# Binding a DUF2147 Domain: A Worked Example in Nanobody Design

The target is a DUF2147 domain-containing protein from Alphaproteobacteria, possibly one domain of it; the binder is a nanobody. Residues are numbered sequentially along each chain.

Target sequence: MTASAAATDVFGVWATKDGTGHVEIAPCGQSACGTVIWGEPGSGAPTDEKNPDPALRSRQIIGLRILGNFTRSPSGWVNGRIYDPKSGNTYRSEMAAQANGALHVKGCIAPMLCRTEVWRRVR

Starting binder sequence: QVQLQESGGGLVQPGGSLRLSCAASGTILKRNTNGWYRQAPGKERELVASINTGGSTNYAESVEGRFTISRDNVKNTLYLQMNSLKPEDTAMYYCRDFGGRSWGQGTQVTVSS

The two are predicted to dock like this:
Amino acid sequence: MTASAAATDVFGVWATKDGTGHVEIAPCGQSACGTVIWGEPGSGAPTDEKNPDPALRSRQIIGLRILGNFTRSPSGWVNGRIYDPKSGNTYRSEMAAQANGALHVKGCIAPMLCRTEVWRRVR
Amino acid sequence: QVQLQESGGGLVQPGGSLRLSCAASGTILKRNTNGWYRQAPGKERELVASINTGGSTNYAESVEGRFTISRDNVKNTLYLQMNSLKPEDTAMYYCRDFGGRSWGQGTQVTVSS
Repeated sequence: MTASAAATDVFGVWATKDGTGHVEIAPCGQSACGTVIWGEPGSGAPTDEKNPDPALRSRQIIGLRILGNFTRSPSGWVNGRIYDPKSGNTYRSEMAAQANGALHVKGCIAPMLCRTEVWRRVR
Repeated sequence: QVQLQESGGGLVQPGGSLRLSCAASGTILKRNTNGWYRQAPGKERELVASINTGGSTNYAESVEGRFTISRDNVKNTLYLQMNSLKPEDTAMYYCRDFGGRSWGQGTQVTVSS
């Protein structure tokens, strides 16, 4: 049998929950990083205009790293961060590939204030 | 259907070099992250190098500075240049296209004195 599916199956291109964005997840250092590679036309602003830092608001959403700083674990990738450009918020994050081929992406603004999104593989 | 064909392995002395190739059909490599894995006997496969859609590369610490991953988009071929080879690099080497989650059949690299 091959290595654990959770840690290695996160790599690839994933559609976000509502399908309006595609994120490429790839190795970066000893971590995993996710970069926005596509956004549905008209689904939101092309720039990072909601960012709390005014100096960053002109940067393009396409090419933006929104997932990073994860630690590998047997259950998946933990203790990472996800940035949501639609809100400007950053959440503590975990991600784990599921047996059915989905990616569970958990975001927490506080320890008891979490939600999990289901992302579907594009490629 | 996706096919990945590795080649370029062989027997080499410590300190030597090899260049592995992975010819792909049924997929376009540059549309996804691609990588080279290796598996030594009795060990799990480990990722040694990857290249993402934007061309950014990542390497395992054990091979950094010695191995170089590259992709030829015209030939639709992934490469791994392996320099300063060590006995610890002995393994079956596999390429992978992360979009298709496909494996090739592998090419053996043996480094021995």

Every structure and every binding effect described here is a computational prediction, not a laboratory measurement.

## 1. Trial 1: S50→L + F98→W

Both changes are to the starting design, the first parent. In the binder's CDR2, S50 rests against target P27; in CDR3, F98 sits against target F11. Leucine is a larger, nonpolar side chain, and tryptophan a larger aromatic one.

Verdict: the pair is predicted to be strongly destabilizing for binding, so the parent stays. The model cannot place the variant reliably, so its new contacts are unknown. Added bulk at two contact points may be hard to accommodate, but the trial cannot say which change matters more.

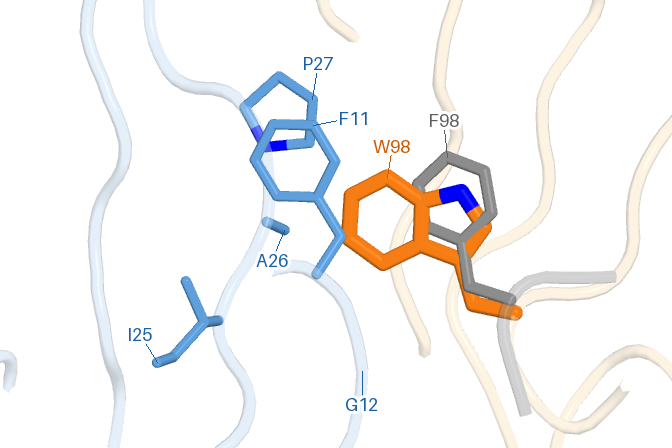
Trial 1, F98→W modelled onto the parent's pose, with the old side chain in gray, the new one in orange and target residues F11, G12, I25, A26 and P27 in blue. Each close-up shows one of several predicted models, with close polar atoms joined by dashes; some don't hold up in repeat predictions, and the text doesn't count them.

## 2. Trial 2: T33→S

T33, in CDR1, hydrogen-bonds to target E24 and rests against target A26. Serine keeps the hydroxyl but drops a methyl group.

Versus the parent, the T33→S variant is probably the stronger binder, and it becomes the new parent. S33 keeps the hydrogen bond to E24 and gives up the contact with A26. Elsewhere, binder R101 no longer lies against target R121. Both are positively charged, so their separation may ease some repulsion, though the contacts do not fully account for the gain.

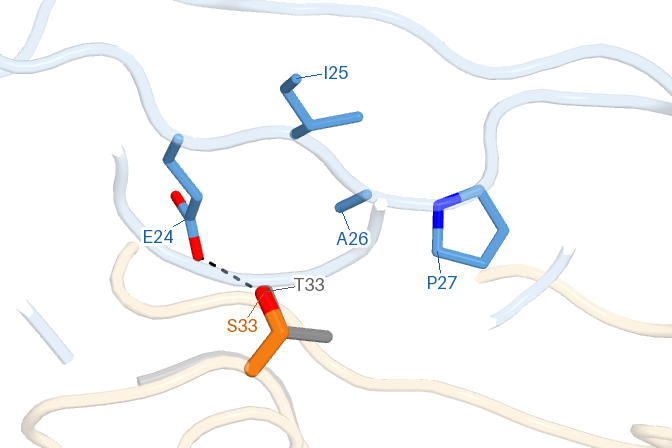
Trial 2, T33→S, shown with target residues E24, I25, A26 and P27.

## 3. Trial 3: S50→V + R101→F

S50 still lies against target P27. R101, in CDR3, now only grazes target G101. Valine is bulkier than serine and lacks its hydroxyl; phenylalanine replaces a positive charge with an aromatic ring.

If S50→V and R101→F were made together, binding would probably be badly compromised. The parent is kept. No dependable pose emerges, so the new contacts cannot be read. One possible reason is that valine's extra size is poorly tolerated beside P27, but the effects of the two changes are not separated.

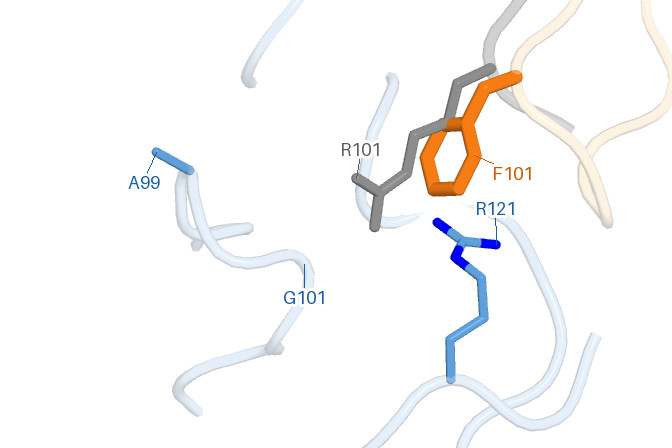
Trial 3, R101→F modelled onto the parent's pose, with target residues A99, G101 and R121.

## 4. Trial 4: S50→K + G99→V

S50 keeps its place against target P27, while G99, in CDR3, has slight contact with target R121 and R123. The changes put a long, positively charged side chain at 50 and a branched nonpolar one at 99.

Provided S50→K and G99→V are present, the binder's hold on the target is expected to loosen greatly, and the parent remains. The model offers no trustworthy arrangement for either new residue. Lysine brings a charge to a spot where the known neighbor, P27, is nonpolar, which may contribute; the share due to G99→V is unknown.

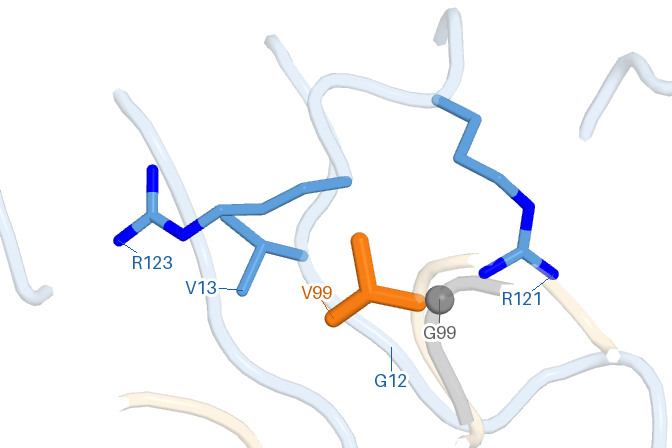
Trial 4, G99→V modelled onto the parent's pose, with target residues G12, V13, R121 and R123.

## 5. Trial 5: N32→E + N58→F

N32, in CDR1, rests against target R123. N58, in CDR2, lies against target P27, C28 and G29, and its side chain hydrogen-bonds to the backbone of G29. Glutamate brings a negative charge to 32; phenylalanine brings an aromatic ring to 58.

Verdict: this combination is predicted to be strongly destabilizing for binding, and the parent is unchanged. No new contacts can be assigned with confidence. Phenylalanine's side chain cannot make N58's hydrogen bond, a plausible part of the loss. A negative charge near R123 might have been expected to help, so charge alone does not explain the result.

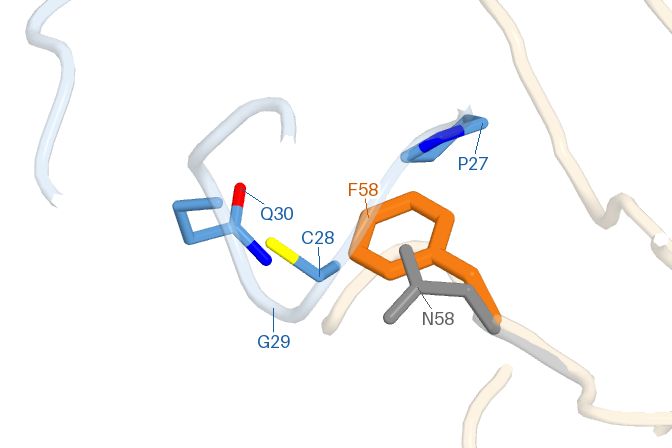
Trial 5, N58→F modelled onto the parent's pose, with target residues P27, C28, G29 and Q30.

## 6. Trial 6: R31→E + R96→Y + R101→S

Three binder arginines change. R31, in CDR1, makes a backbone hydrogen bond to target R123 and brings its own positive charge close to that residue's. R96, in CDR3, forms a salt bridge with target D9. R101 only brushes target G101.

Versus the parent, the triple variant is probably much the weaker binder, so it is not carried forward. Its pose is too uncertain to give contacts. Tyrosine cannot replace the salt bridge to D9, which may account for some of the loss, but the three effects remain entangled.

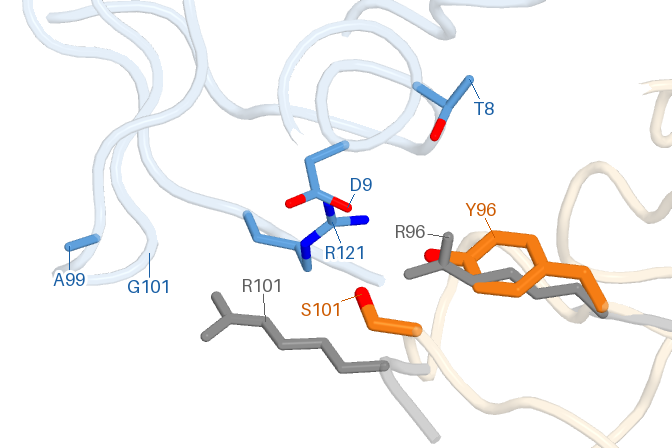
Trial 6, R96→Y and R101→S modelled onto the parent's pose, with target residues T8, D9, A99, G101 and R121.

## 7. Trial 7: N32→K

This single change replaces N32, which rests against target R123, with a longer, positively charged residue. Binder R31 is still next door.

If N32→K were made in this parent, binding would probably be severely compromised. The parent stands. The new lysine has no reliable modelled position. A likely reason is charge: K32 would add to the positive charge that R31 already holds near R123.

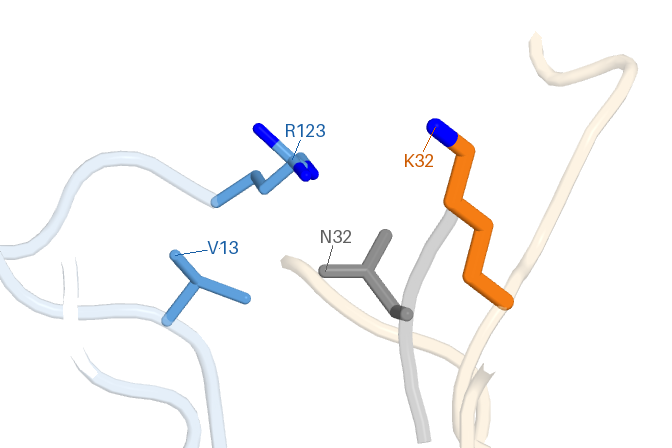
Trial 7, N32→K modelled onto the parent's pose, with target residues V13 and R123.

## 8. Trial 8: R31→G + R96→Q

R31 contributes its backbone hydrogen bond to target R123, with two like charges close together. R96 holds its salt bridge with target D9. Glycine removes one side chain entirely; glutamine makes the other neutral.

Provided R31→G and R96→Q are present, the binder's hold is predicted to loosen, and the parent is retained. G31 keeps the backbone hydrogen bond, but Q96 has no lasting contact with the target. Losing the salt bridge is the likelier cost, although the changes were not tested apart.

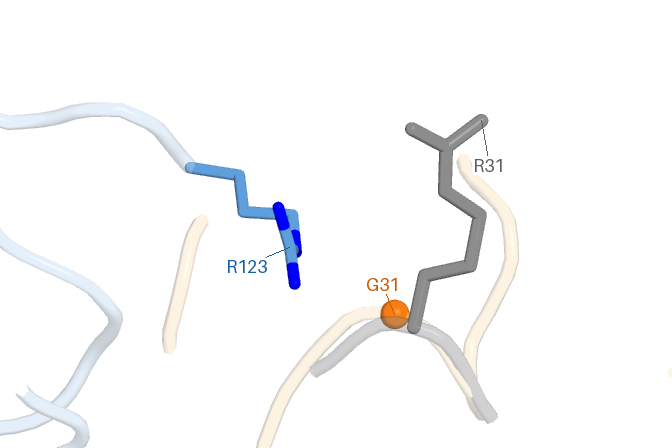
Trial 8, R31→G, shown with target residue R123.

## 9. Trial 9: K30→S + S33→P

Both positions are in CDR1. K30 has no steady contact with the target, whereas S33 hydrogen-bonds to target E24. Proline cannot supply that side-chain hydrogen bond, but it offers a compact nonpolar ring.

Verdict: the pair is predicted to be strongly stabilizing for binding, and it becomes the new parent. P33 now rests against target G12, E24 and A26, and binder N52 gains a contact with E24, while N32 leaves R123. S30 still touches nothing steadily. Proline's nonpolar surface probably suits A26, though K30→S may also contribute.

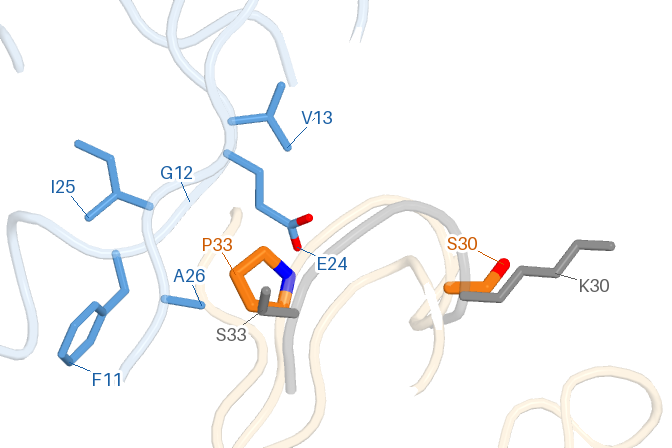
Trial 9, K30→S and S33→P, shown with target residues F11, G12, V13, E24, I25 and A26.

## 10. Trial 10: S50→A + T53→S + R96→G

S50 lies against target P27. T53, in CDR2, rests against target E24 and hydrogen-bonds to it through both backbone and side chain. R96 now only skims target T8 and D9.

Versus the parent, this triple variant is probably far the weaker binder, so the parent stays. A50 still meets P27, and S53 keeps both hydrogen bonds, but the whole pose shifts. F98 gains A26 and P27, and R101 gains a hydrogen bond to the backbone of F11. In exchange, P33 loses G12 and E24, and R31 loses its hydrogen bond to R123. Those losses may outweigh the gains; no single change can be blamed.

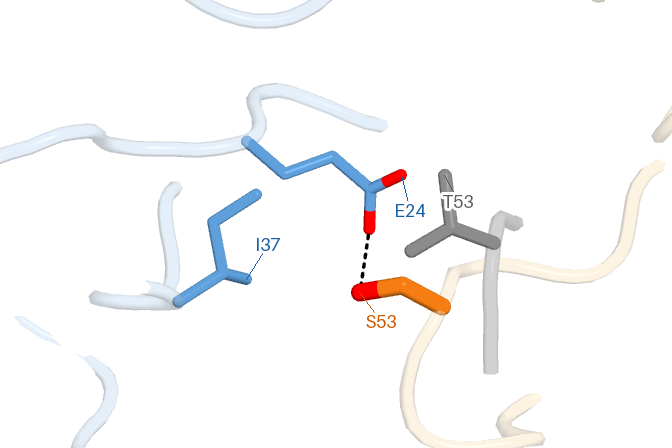
Trial 10, T53→S, shown with target residues E24 and I37.

## 11. Trial 11: R31→N + N32→K + T53→S

R31 makes a backbone hydrogen bond to target R123 and rests against it. N32 has only faint contact with target G12, V13, E24 and R123. T53 lies against target E24 and forms both of its hydrogen bonds.

If these three changes were made together, binding would probably be improved. This variant is the new parent. N31 retains both of R31's contacts, K32 now rests against R123, and S53 keeps both hydrogen bonds while losing the closer packing. N52 also leaves E24. Removing R31's charge may be what makes a lysine at 32 acceptable, but the trial does not isolate that effect.

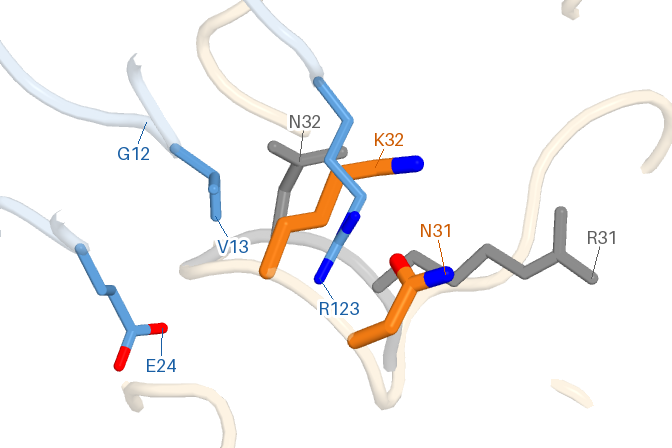
Trial 11, R31→N and N32→K, shown with target residues G12, V13, E24 and R123.

## 12. Trial 12: F98→W + G100→S

F98 rests against target F11; G100, also in CDR3, has no steady target contact. The changes enlarge the aromatic ring and add a small polar side chain.

Provided F98→W and G100→S are present, the binder's hold is expected to loosen greatly. The parent is kept. Neither new residue can be placed with confidence. The larger ring may fit poorly near F11, but the serine could also play a part.

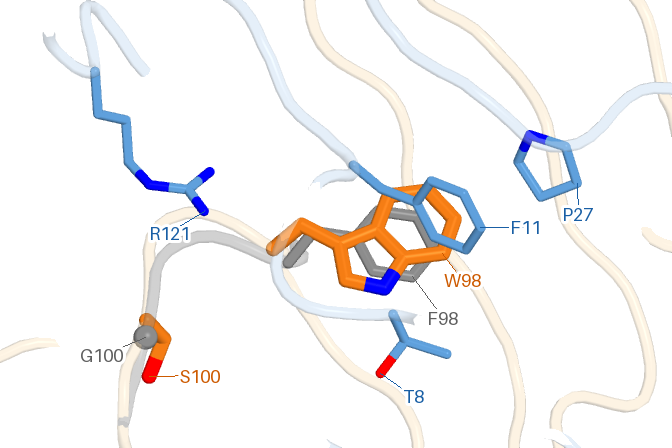
Trial 12, F98→W and G100→S, shown with target residues T8, F11, P27 and R121.

## 13. Trial 13: N52→S + F98→W + G100→S

The previous pair returns with a third change. N52, in CDR2, makes slight contact with target E24 and A26. F98 still meets target F11, and G100 touches nothing steadily.

Verdict: the triple change is predicted to be strongly destabilizing for binding, leaving the parent in place. Yet W98 rests against both F11 and P27 and makes a backbone hydrogen bond to R121. S52 only grazes E24, and S100 has no steady contact. The listed contacts do not explain so large a loss.

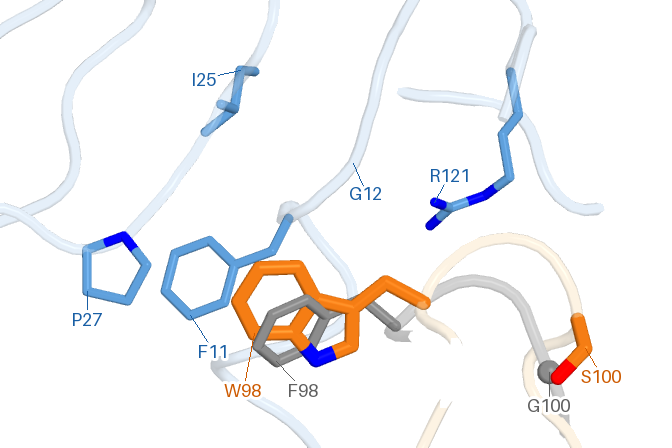
Trial 13, F98→W and G100→S, shown with target residues F11, G12, I25, P27 and R121.

## 14. Trial 14: F98→W + R101→G

F98 lies against target F11, while R101 has no steady contact in this parent. Tryptophan enlarges the ring; glycine removes a charged side chain.

Versus the parent, the double variant is probably much the weaker binder, and it is set aside. The model settles on no reliable pose. Since F98 is the one in contact, its replacement by a bulkier ring is the more natural suspect, but this trial alone cannot settle the matter.

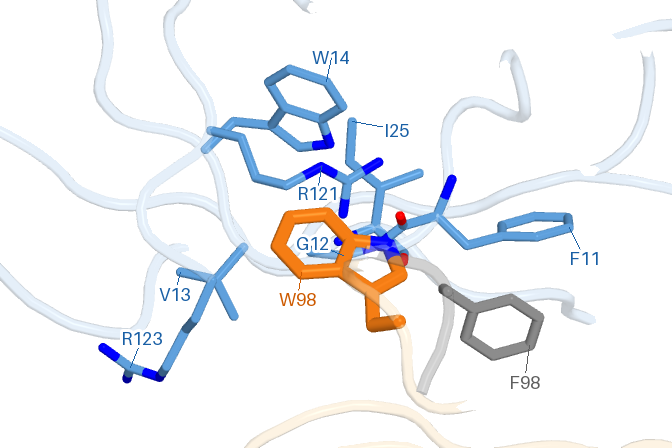
Trial 14, F98→W modelled onto the parent's pose, with target residues F11, G12, V13, W14, I25, R121 and R123.

## 15. Trial 15: P33→R

P33 rests against target G12, E24 and A26. Arginine is longer and positively charged, and could in principle attract the negative charge of E24.

If P33→R were made, binding would probably be severely compromised, so the parent stays. No dependable contacts can be given for R33. Any attraction to E24 apparently does not repay the loss of proline's compact, nonpolar fit.

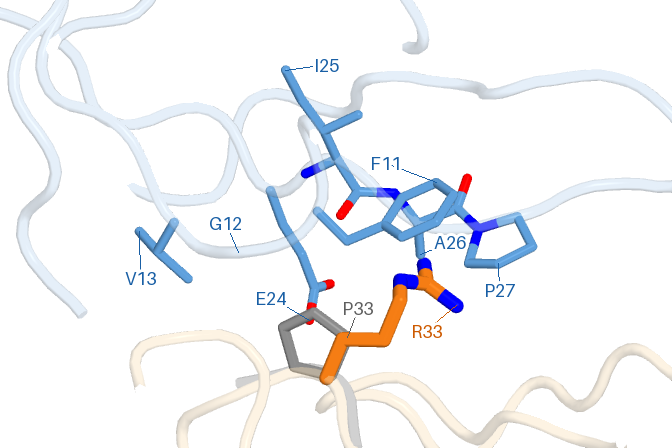
Trial 15, P33→R modelled onto the parent's pose, with target residues F11, G12, V13, E24, I25, A26 and P27.

## 16. Trial 16: R101→G

R101 has no steady contact with the target. Glycine removes its side chain and charge.

Provided R101→G is present, the binder's hold on the target is predicted to stay about the same, and the parent is retained. G101 also makes no steady contact, and N58 no longer rests against G29. A side chain that was contributing no steady contact probably had little to lose.

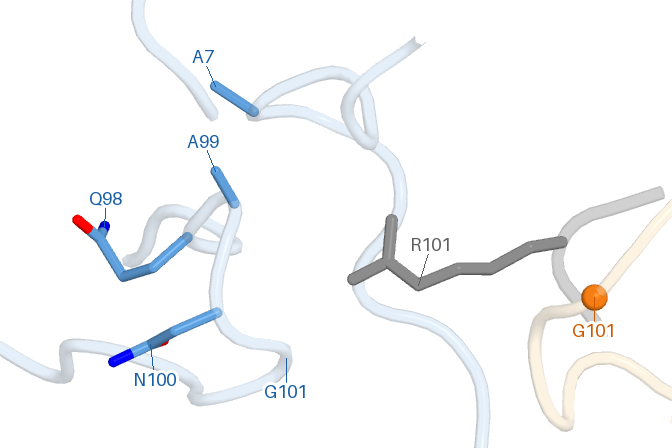
Trial 16, R101→G, shown with target residues A7, Q98, A99, N100 and G101.

## The final design

The strongest predicted binder is the variant from trial 11, expected to bind far better than the starting design. It carries K30→S, R31→N, N32→K, T33→P and T53→S.

Final binder sequence: QVQLQESGGGLVQPGGSLRLSCAASGTILSNKPNGWYRQAPGKERELVASINSGGSTNYAESVEGRFTISRDNVKNTLYLQMNSLKPEDTAMYYCRDFGGRSWGQGTQVTVSS

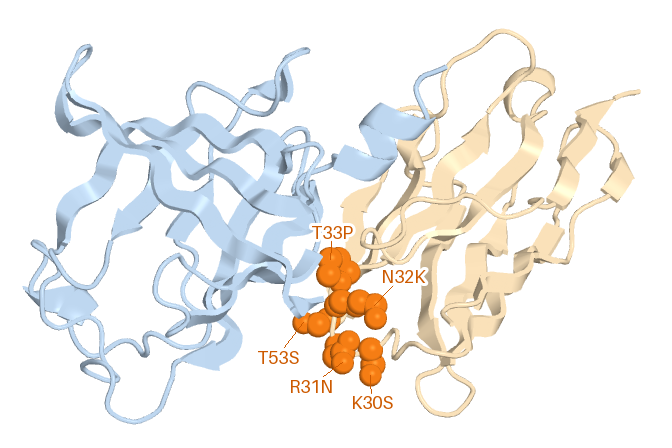
The whole final complex, with the target in pale blue, the binder in pale orange and the side chains that differ from the start as orange spheres.

## What this target wants from a binder

The predictions favor a compact, nonpolar residue at binder position 33, against target G12, E24 and A26. Serine there improved on threonine, proline came with a further large gain alongside K30→S, and arginine alone was costly.

Near target R123, charge needs balance. Lysine at 32 failed beside R31 but was accepted in a combination that made 31 asparagine. At 53, serine can keep both hydrogen bonds to E24; it appeared in one stronger and one weaker combination, so its own effect is unresolved.

Serine at 50, against P27, is best left alone: leucine, valine, lysine and alanine all accompanied large predicted losses, though never as single changes. N58 is worth keeping for its hydrogen bond to the backbone of G29, with similar caution.

At 98, phenylalanine against F11 is favored over tryptophan. All four combinations with tryptophan fared far worse, and R101→G, its partner in one of them, was nearly neutral alone. R96 also merits care, since every combination replacing it weakened predicted binding. Position 101, by contrast, tolerates glycine and seems to carry little of the interface.